# Editing a minibinder against a Brachyspira PTS protein

The target was the PTS system IIabc component from Brachyspira, possibly just one domain of it.

Target sequence: MELNYKKIAEDILSKVGKDNIESLSFCATRLRFIVKNREQIKDAEVEKIEGVTGVFYNSGQYQVVLGKNVKDVYDEIAKLGVTTL

Starting binder: SNLDGMSIEEQIKVLFTLAKKDPENMHDRIIKTFLAVVEKGGDEDVKTFYRLFEEFFTKKERKENAFDIIVVLRQYDNVSDETKALIIKKLRQQ

The two are predicted to dock like this:
Amino acid sequence: MELNYKKIAEDILSKVGKDNIESLSFCATRLRFIVKNREQIKDAEVEKIEGVTGVFYNSGQYQVVLGKNVKDVYDEIAKLGVTTL
Amino acid sequence: SNLDGMSIEEQIKVLFTLAKKDPENMHDRIIKTFLAVVEKGGDEDVKTFYRLFEEFFTKKERKENAFDIIVVLRQYDNVSDETKALIIKKLRQQ
């Protein structure tokens, strides 16, 4: 079945916290969130989201690995009003 | 410039050379190269990518990219399960 990028985006925002996000960027495979409070995010809950294959926190960024689908999910998150870089 | 007239091996060599010269973006450039290889090719192209990956990059540099290469490899059906297993095994042993 095809991935529902809008639902994946909504789920990511729910678990990361829309009000917790200062900014969003992406690279070839990962979303990169600058967050206010990394400790509020439950990694296991983010990892359960369809299309998410892992999470990392490094370089001051909360990173969500989506692989080839990253831009499609990024575009949906941007539509939901998250500040993008 | 335009790489379309080059073999896949020559294209990977050019792109890896550029990645080595751009350490700040090296991780992203390597993954973009792998995406291009797996989107256009198959088993032999992925094996060529991995051989050159070992040739151009240190163990530390390869470890930093291993997770994302595995993620991408698993998302494409044009590479056989046997080749996927081989490459994943090699990535996990470094």

All structures and binding effects here are computed predictions, not experimental measurements.

## Helix 2 and helix 4

The first design changed the binder's Ile31 to Val, Leu35 to Pro, Phe67 to Leu and Asp68 to Glu. Ile31 had rested on target Ala28 and Thr29, while Leu35 grazed target Ala28 and Lys68. Phe67 had covered the target's Thr53, Gly54, Phe56 and Val65. Asp68 had hydrogen-bonded to target Thr29 and formed a salt bridge with target Arg30.

The model expected binding to fall sharply and found no reliable placement for the binder. Proline may have disrupted helix 2, though any of the edits could have contributed.

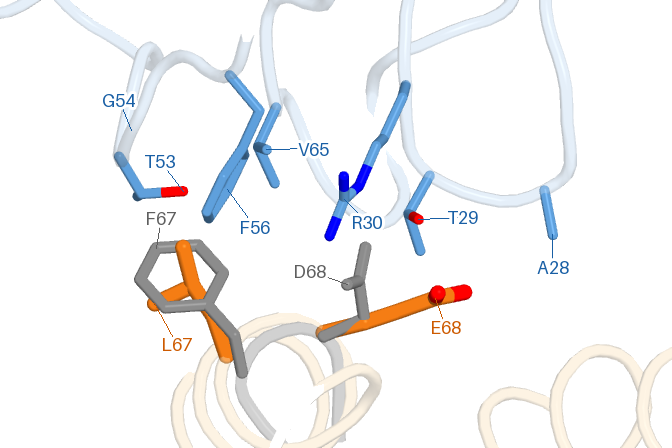
Phe67 to Leu and Asp68 to Glu, overlaid on the parent's pose near target Thr29, Arg30 and Phe56, with old side chains gray, new ones orange and target residues blue. Throughout, dashed lines are the polar contacts of just the one model drawn; only those that persist from model to model count as bonds in the text.

With the parent sequence unchanged, the next design took binder Phe67 to Gln, Asp68 to Val and Tyr76 to Trp. Tyr76, in a loop, had leaned against target Lys68. The edits left the predicted hold far looser, with no dependable binding arrangement. Valine cannot form a salt bridge, and polar glutamine probably suited the target's Phe56 and Val65 poorly.

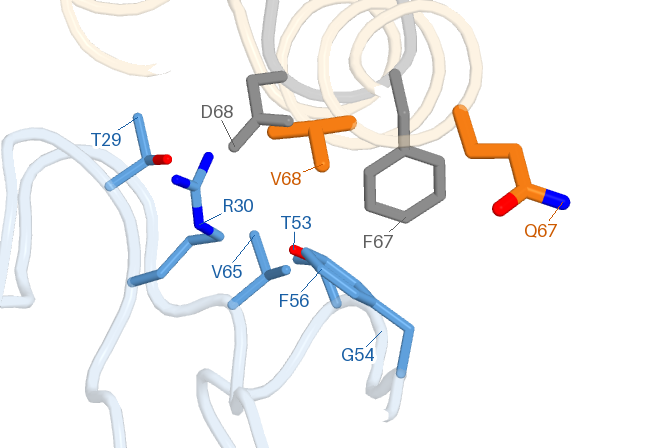
Asp68 to Val and Phe67 to Gln beside target Thr29, Arg30, Phe56 and Val65.

Then came binder Asp28 to Glu, Leu35 to Ile, Gln75 to Met and Tyr76 to Asn. Asp28 had touched target Cys27 and hydrogen-bonded to the backbone of target Ala28. Gln75 had lain along target Gly67 and Lys68, hydrogen-bonding to the backbone of target Leu66 and Lys68.

For this binder, the combination greatly hindered predicted binding, and its position became uncertain. Methionine is about as long as glutamine but lacks its amide, so lost backbone hydrogen bonds were one plausible cause.

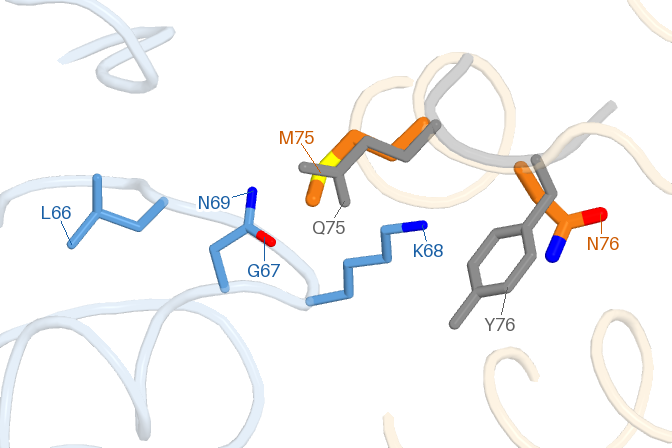
Gln75 to Met and Tyr76 to Asn, overlaid on the parent's pose beside target Leu66, Gly67 and Lys68.

## Opposite the target's Ala28 and Thr29

Both of the binder's aspartates facing this target loop changed next, in a design combining Asp28 to Gly, Leu35 to Val, Asp68 to Trp and Tyr76 to Phe. Binding dropped steeply, per the model, which could not settle on a complex. Neither glycine nor tryptophan offers a carboxylate, and the large indole may also have crowded target Thr29.

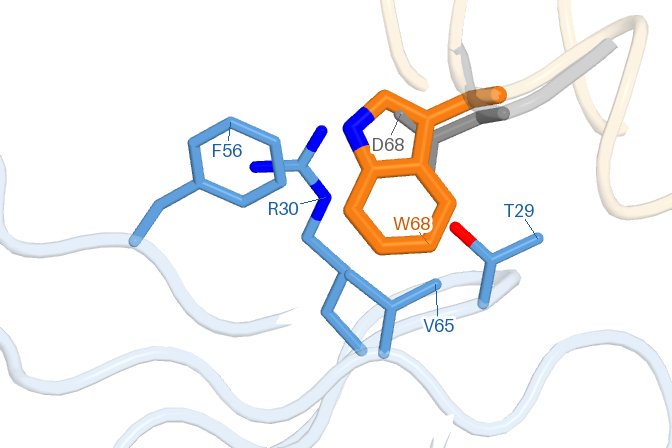
Asp68 to Trp, overlaid on the parent's pose near target Thr29 and Arg30.

Another design paired binder Leu35 to Phe, at a point of light contact, with Asp68 to Pro, at the salt bridge. It was flagged as probably far looser than the parent sequence, and no trustworthy pose emerged. Proline removed the charge and may have kinked helix 4, but the bulkier Phe35 could not be ruled out.

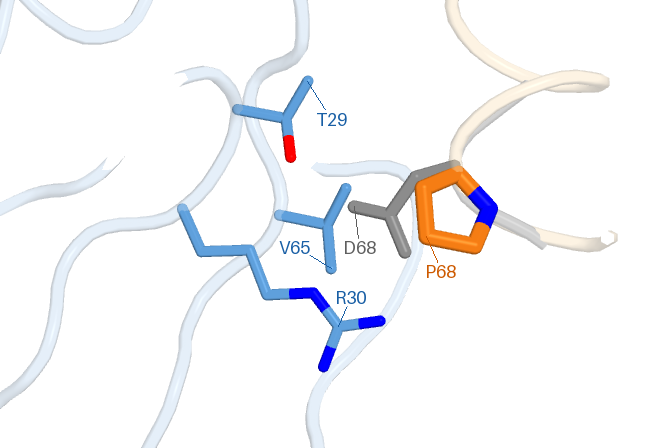
Asp68 to Pro, overlaid on the parent's pose near target Thr29 and Arg30.

## The target's strands and the binder's framework

The next edits were binder Asp28 to Ala, Ile31 to Val, Val71 to Phe and Tyr76 to Val. Val71 had nestled against the target's Thr53 and Val65. The predicted effect was a much looser hold, without a credible docking position. A phenyl ring may have been too large for valine's place, and alanine gave up Asp28's hydrogen-bonding group.

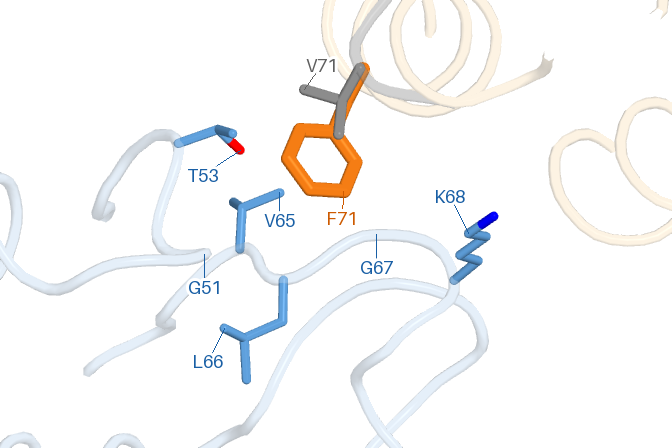
Val71 to Phe, overlaid on the parent's pose near target Thr53, Val65 and Gly67.

Three of the binder's hydrophobic contact residues then changed together: Ile31 to Thr, Phe67 to Tyr and Val71 to Ile. The model expected binding to fall.

Tyr67 hydrogen-bonded to the backbone of target Thr53 and kept target Phe56 and Val65, but lost target Gly54. Thr31 no longer reached target Thr29, and Ile71 no longer met target Val65. Binder Leu35 settled onto target Ala28, while Asp68 lost its close fit against target Thr29. The new hydrogen bond apparently did not repay the lost packing.

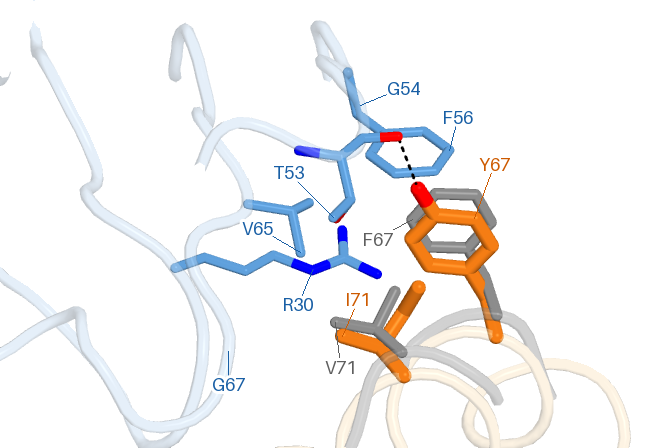
Phe67 to Tyr and Val71 to Ile against target Thr53, Gly54, Phe56 and Val65.

Still working from the starting sequence, the following design changed binder Ser7 to Pro in a loop, Val38 to Ile in helix 2 and Phe53 to Leu in helix 3. None had been in steady contact with the target. The edits left the predicted hold tighter, and this became the parent sequence.

The new residues also stayed clear of the target, so contacts did not explain the gain. A stiffer loop or better internal packing might have steadied the fold.

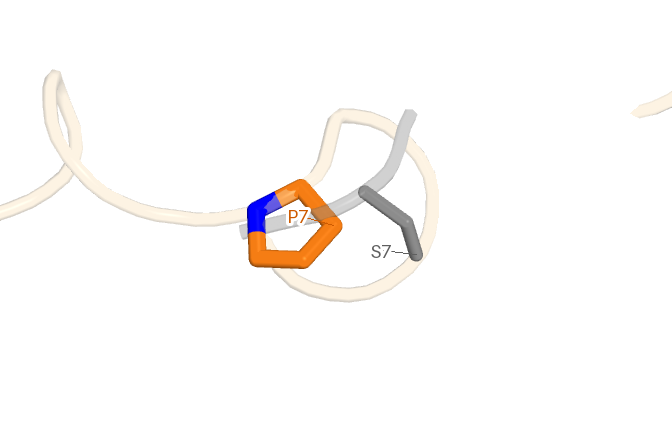
Ser7 to Pro, with no target residue near enough to draw.

On that parent came binder Asp68 to Tyr, Val71 to Gln and Gln75 to Glu, along the face of helix 4 that met target Arg30, Val65 and Lys68. The set was predicted to hinder binding severely, and the model could not place the binder with confidence. Tyrosine lacks aspartate's charge, and glutamine put a polar group at a hydrophobic contact. Glutamate, unlike glutamine, has no side-chain NH to donate to a backbone carbonyl.

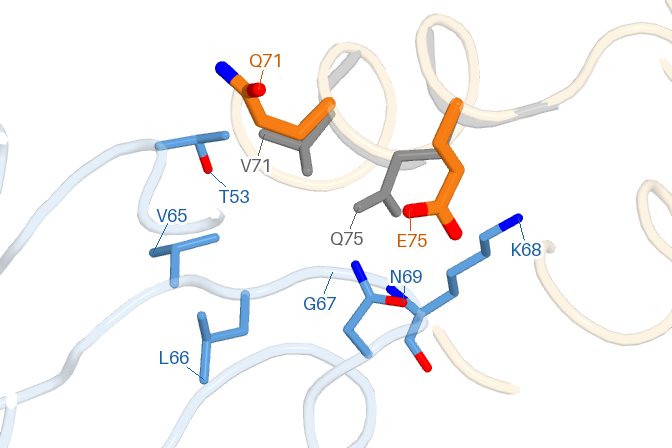
Gln75 to Glu and Val71 to Gln, overlaid on the parent's pose near target Thr53, Val65 and Lys68.

Next were binder Ile8 to Val in helix 1 and Asn65 to Val in helix 4, neither a regular contact with the target. Binding rose, per the model, and both edits joined the parent sequence.

Neither valine engaged the target, although binder Leu35 now rested against target Lys68. A subtle shift in how the helices sat was a possible explanation, with neither edit separable from the other.

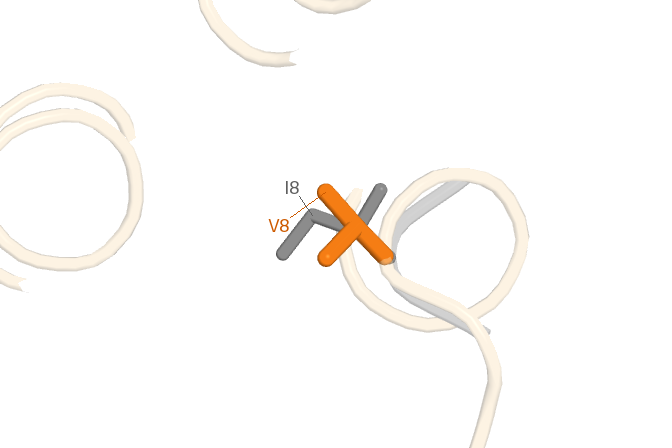
Ile8 to Val, with no target residue within drawing range.

## Around binder Lys32 and Phe67

The next design changed binder Lys32 to Trp, Phe67 to Trp and Val72 to Leu. In the current parent, Lys32 lay against target Ala28, Phe67 against target Phe56 and Val65, and Val72 only brushed target Thr29. It was flagged as probably looser than the parent sequence.

All three larger side chains reached further. Trp32 added target Cys27, Trp67 added target Thr53 and Gly54, and Leu72 met target Thr29, Gly67 and Lys68. However, binder Asp28 lost target Cys27 and its backbone hydrogen bond to target Ala28, pairing with target Arg32 instead. Binder Leu35 also left target Ala28. The added bulk may have nudged helix 2 out of position.

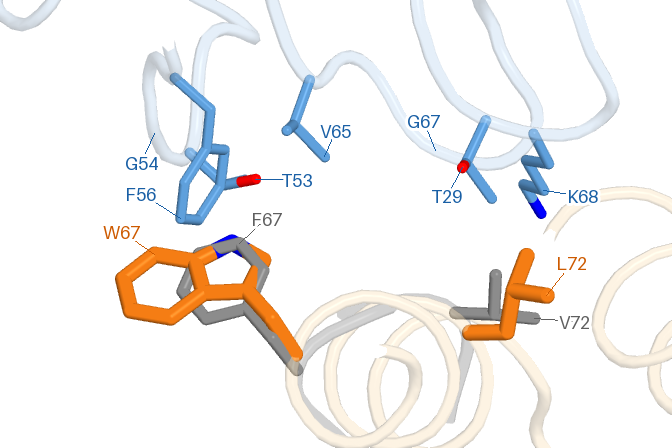
Phe67 to Trp and Val72 to Leu among target Thr29, Thr53, Phe56, Val65 and Lys68.

Returning to the same parent, another design combined binder Lys32 to Glu and Phe67 to Val with Met26 to Ala and Lys60 to Glu, the latter two at positions without steady target contact. The computed effect was a far looser hold.

Glu32 only skimmed target Ala28, and Val67 kept just target Phe56. Binder Val71 lost target Val65, and Leu35 lost target Lys68. Although binder Ile31 gained target Thr29, Asp28 again traded its backbone hydrogen bond for a salt bridge with target Arg32. Valine was probably too small to cover the hydrophobic patch, though the other edits may have shared the cost.

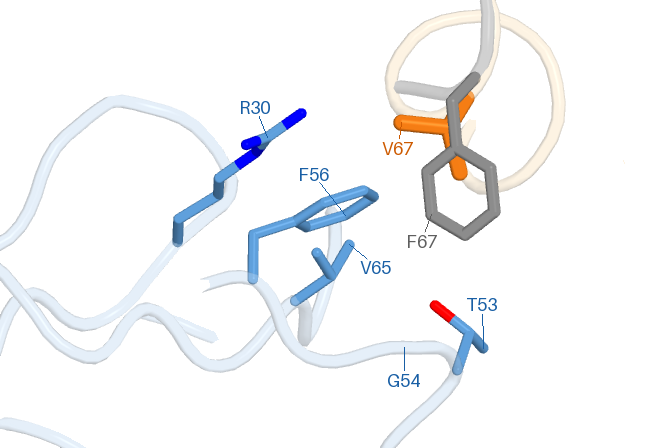
Phe67 to Val facing target Thr53, Gly54, Phe56 and Val65.

## The polar contacts and helix 1

Binder Asp28 to Glu, Phe67 to Tyr, Asp68 to His and Val72 to Thr came next, altering residues that faced the target's Ala28, Thr29, Arg30 and Phe56. The model expected binding to fall steeply and offered no reliable complex. Tyr67 had appeared earlier in a binder that still docked, so suspicion fell more on the aspartate edits. Histidine, in particular, cannot supply a negative partner for target Arg30.

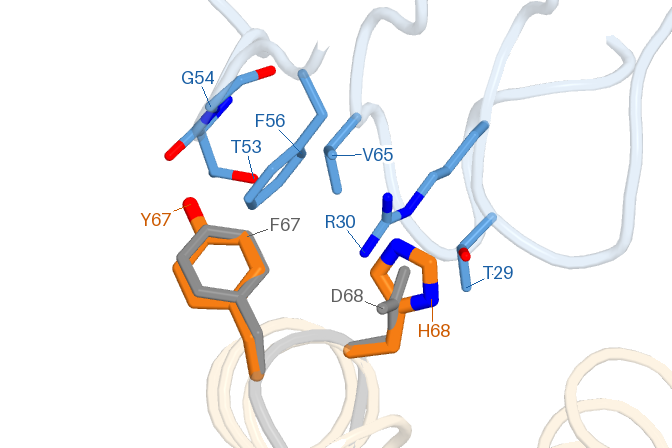
Phe67 to Tyr and Asp68 to His, overlaid on the parent's pose near target Thr29, Arg30 and Phe56.

A smaller design changed only binder Asp28 to Thr and Asp68 to Glu, the hydrogen-bond partners of target Ala28 and Thr29. This left the predicted hold far looser, with the pose unresolved. Glutamate kept the charge but added a carbon, suggesting that exact reach mattered at position 68, that position 28 needed its carboxylate, or both.

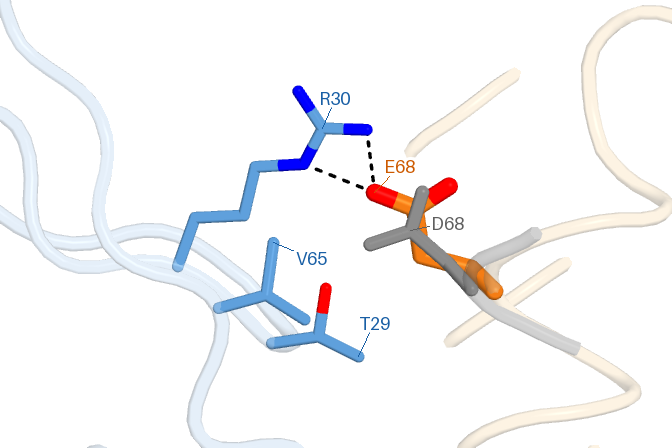
Asp68 to Glu beside target Thr29, Arg30 and Val65.

Charges then went in through binder Ile31 to Glu, Leu35 to Lys and Gln75 to Arg. Ile31 and Leu35 had both rested on target Ala28, while Leu35 and Gln75 both met target Lys68. These edits strongly hindered modelled binding, and no convincing placement remained. Burying charge against alanine is costly, and the new positive side chains may have been repelled by target Lys68.

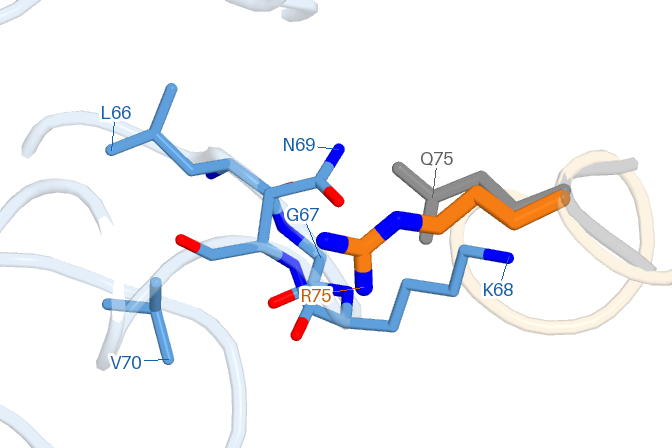
Gln75 to Arg, overlaid on the parent's pose beside target Leu66, Gly67 and Lys68.

The following design took binder Glu10 to Gln, Val14 to Ile and Leu15 to Arg in helix 1, plus Glu64 to Gln in helix 4. None had touched the target consistently. Binding rose, per the model, and all four were kept.

The replacements made no steady target contacts either, leaving the cause open. A more positive net charge or better helix packing might have contributed.

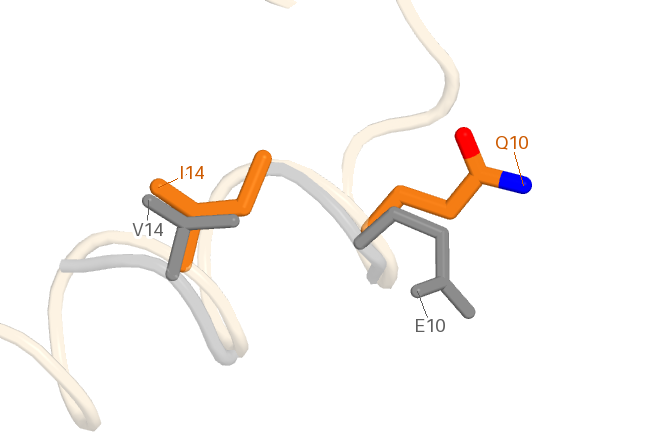
Glu10 to Gln and Val14 to Ile, with no target residue close enough to show.

## The complete interface

That last design was the best overall, predicted to bind far better than the start and with a confidently modelled interface. It carried Ser7 to Pro, Ile8 to Val, Glu10 to Gln, Val14 to Ile, Leu15 to Arg, Val38 to Ile, Phe53 to Leu, Glu64 to Gln and Asn65 to Val.

Final binder: SNLDGMPVEQQIKIRFTLAKKDPENMHDRIIKTFLAVIEKGGDEDVKTFYRLLEEFFTKKERKQVAFDIIVVLRQYDNVSDETKALIIKKLRQQ

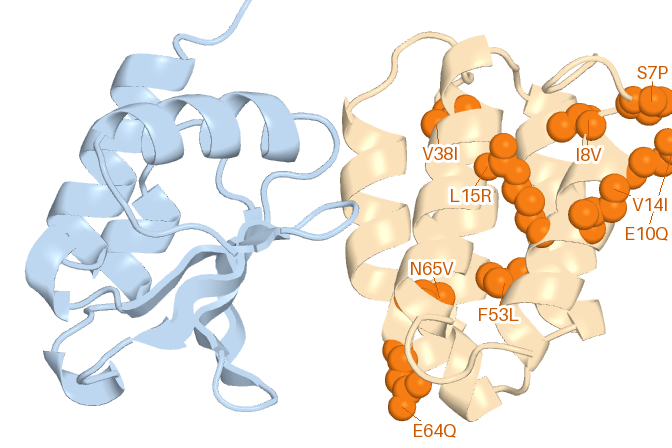
The final complex, with the target pale blue, the binder pale orange and side chains that differ from the start as orange spheres.

Since edits always came in groups, the needs of individual positions remain inferences. The predictions favored three polar anchors on the binder: Asp28 for the backbone of target Ala28, Asp68 for target Thr29 and Arg30, and the neutral amide of Gln75 for the backbone of target Leu66 and Lys68. Every design that altered one lost its reliable pose.

Around those anchors, the predictions favored closely sized hydrophobic residues: Ile31 and Leu35 on target Ala28, aromatic Phe67 on target Phe56 and Val65, and compact Val71 on target Thr53 and Val65. Binder Lys32 and Tyr76 completed the interface against target Ala28 and Lys68, respectively.

They disfavored prolines within the contact helices, polar or charged groups at hydrophobic contacts, and bulk added at the expense of an anchor. Every predicted gain came from keeping the contact residues and editing the framework around them.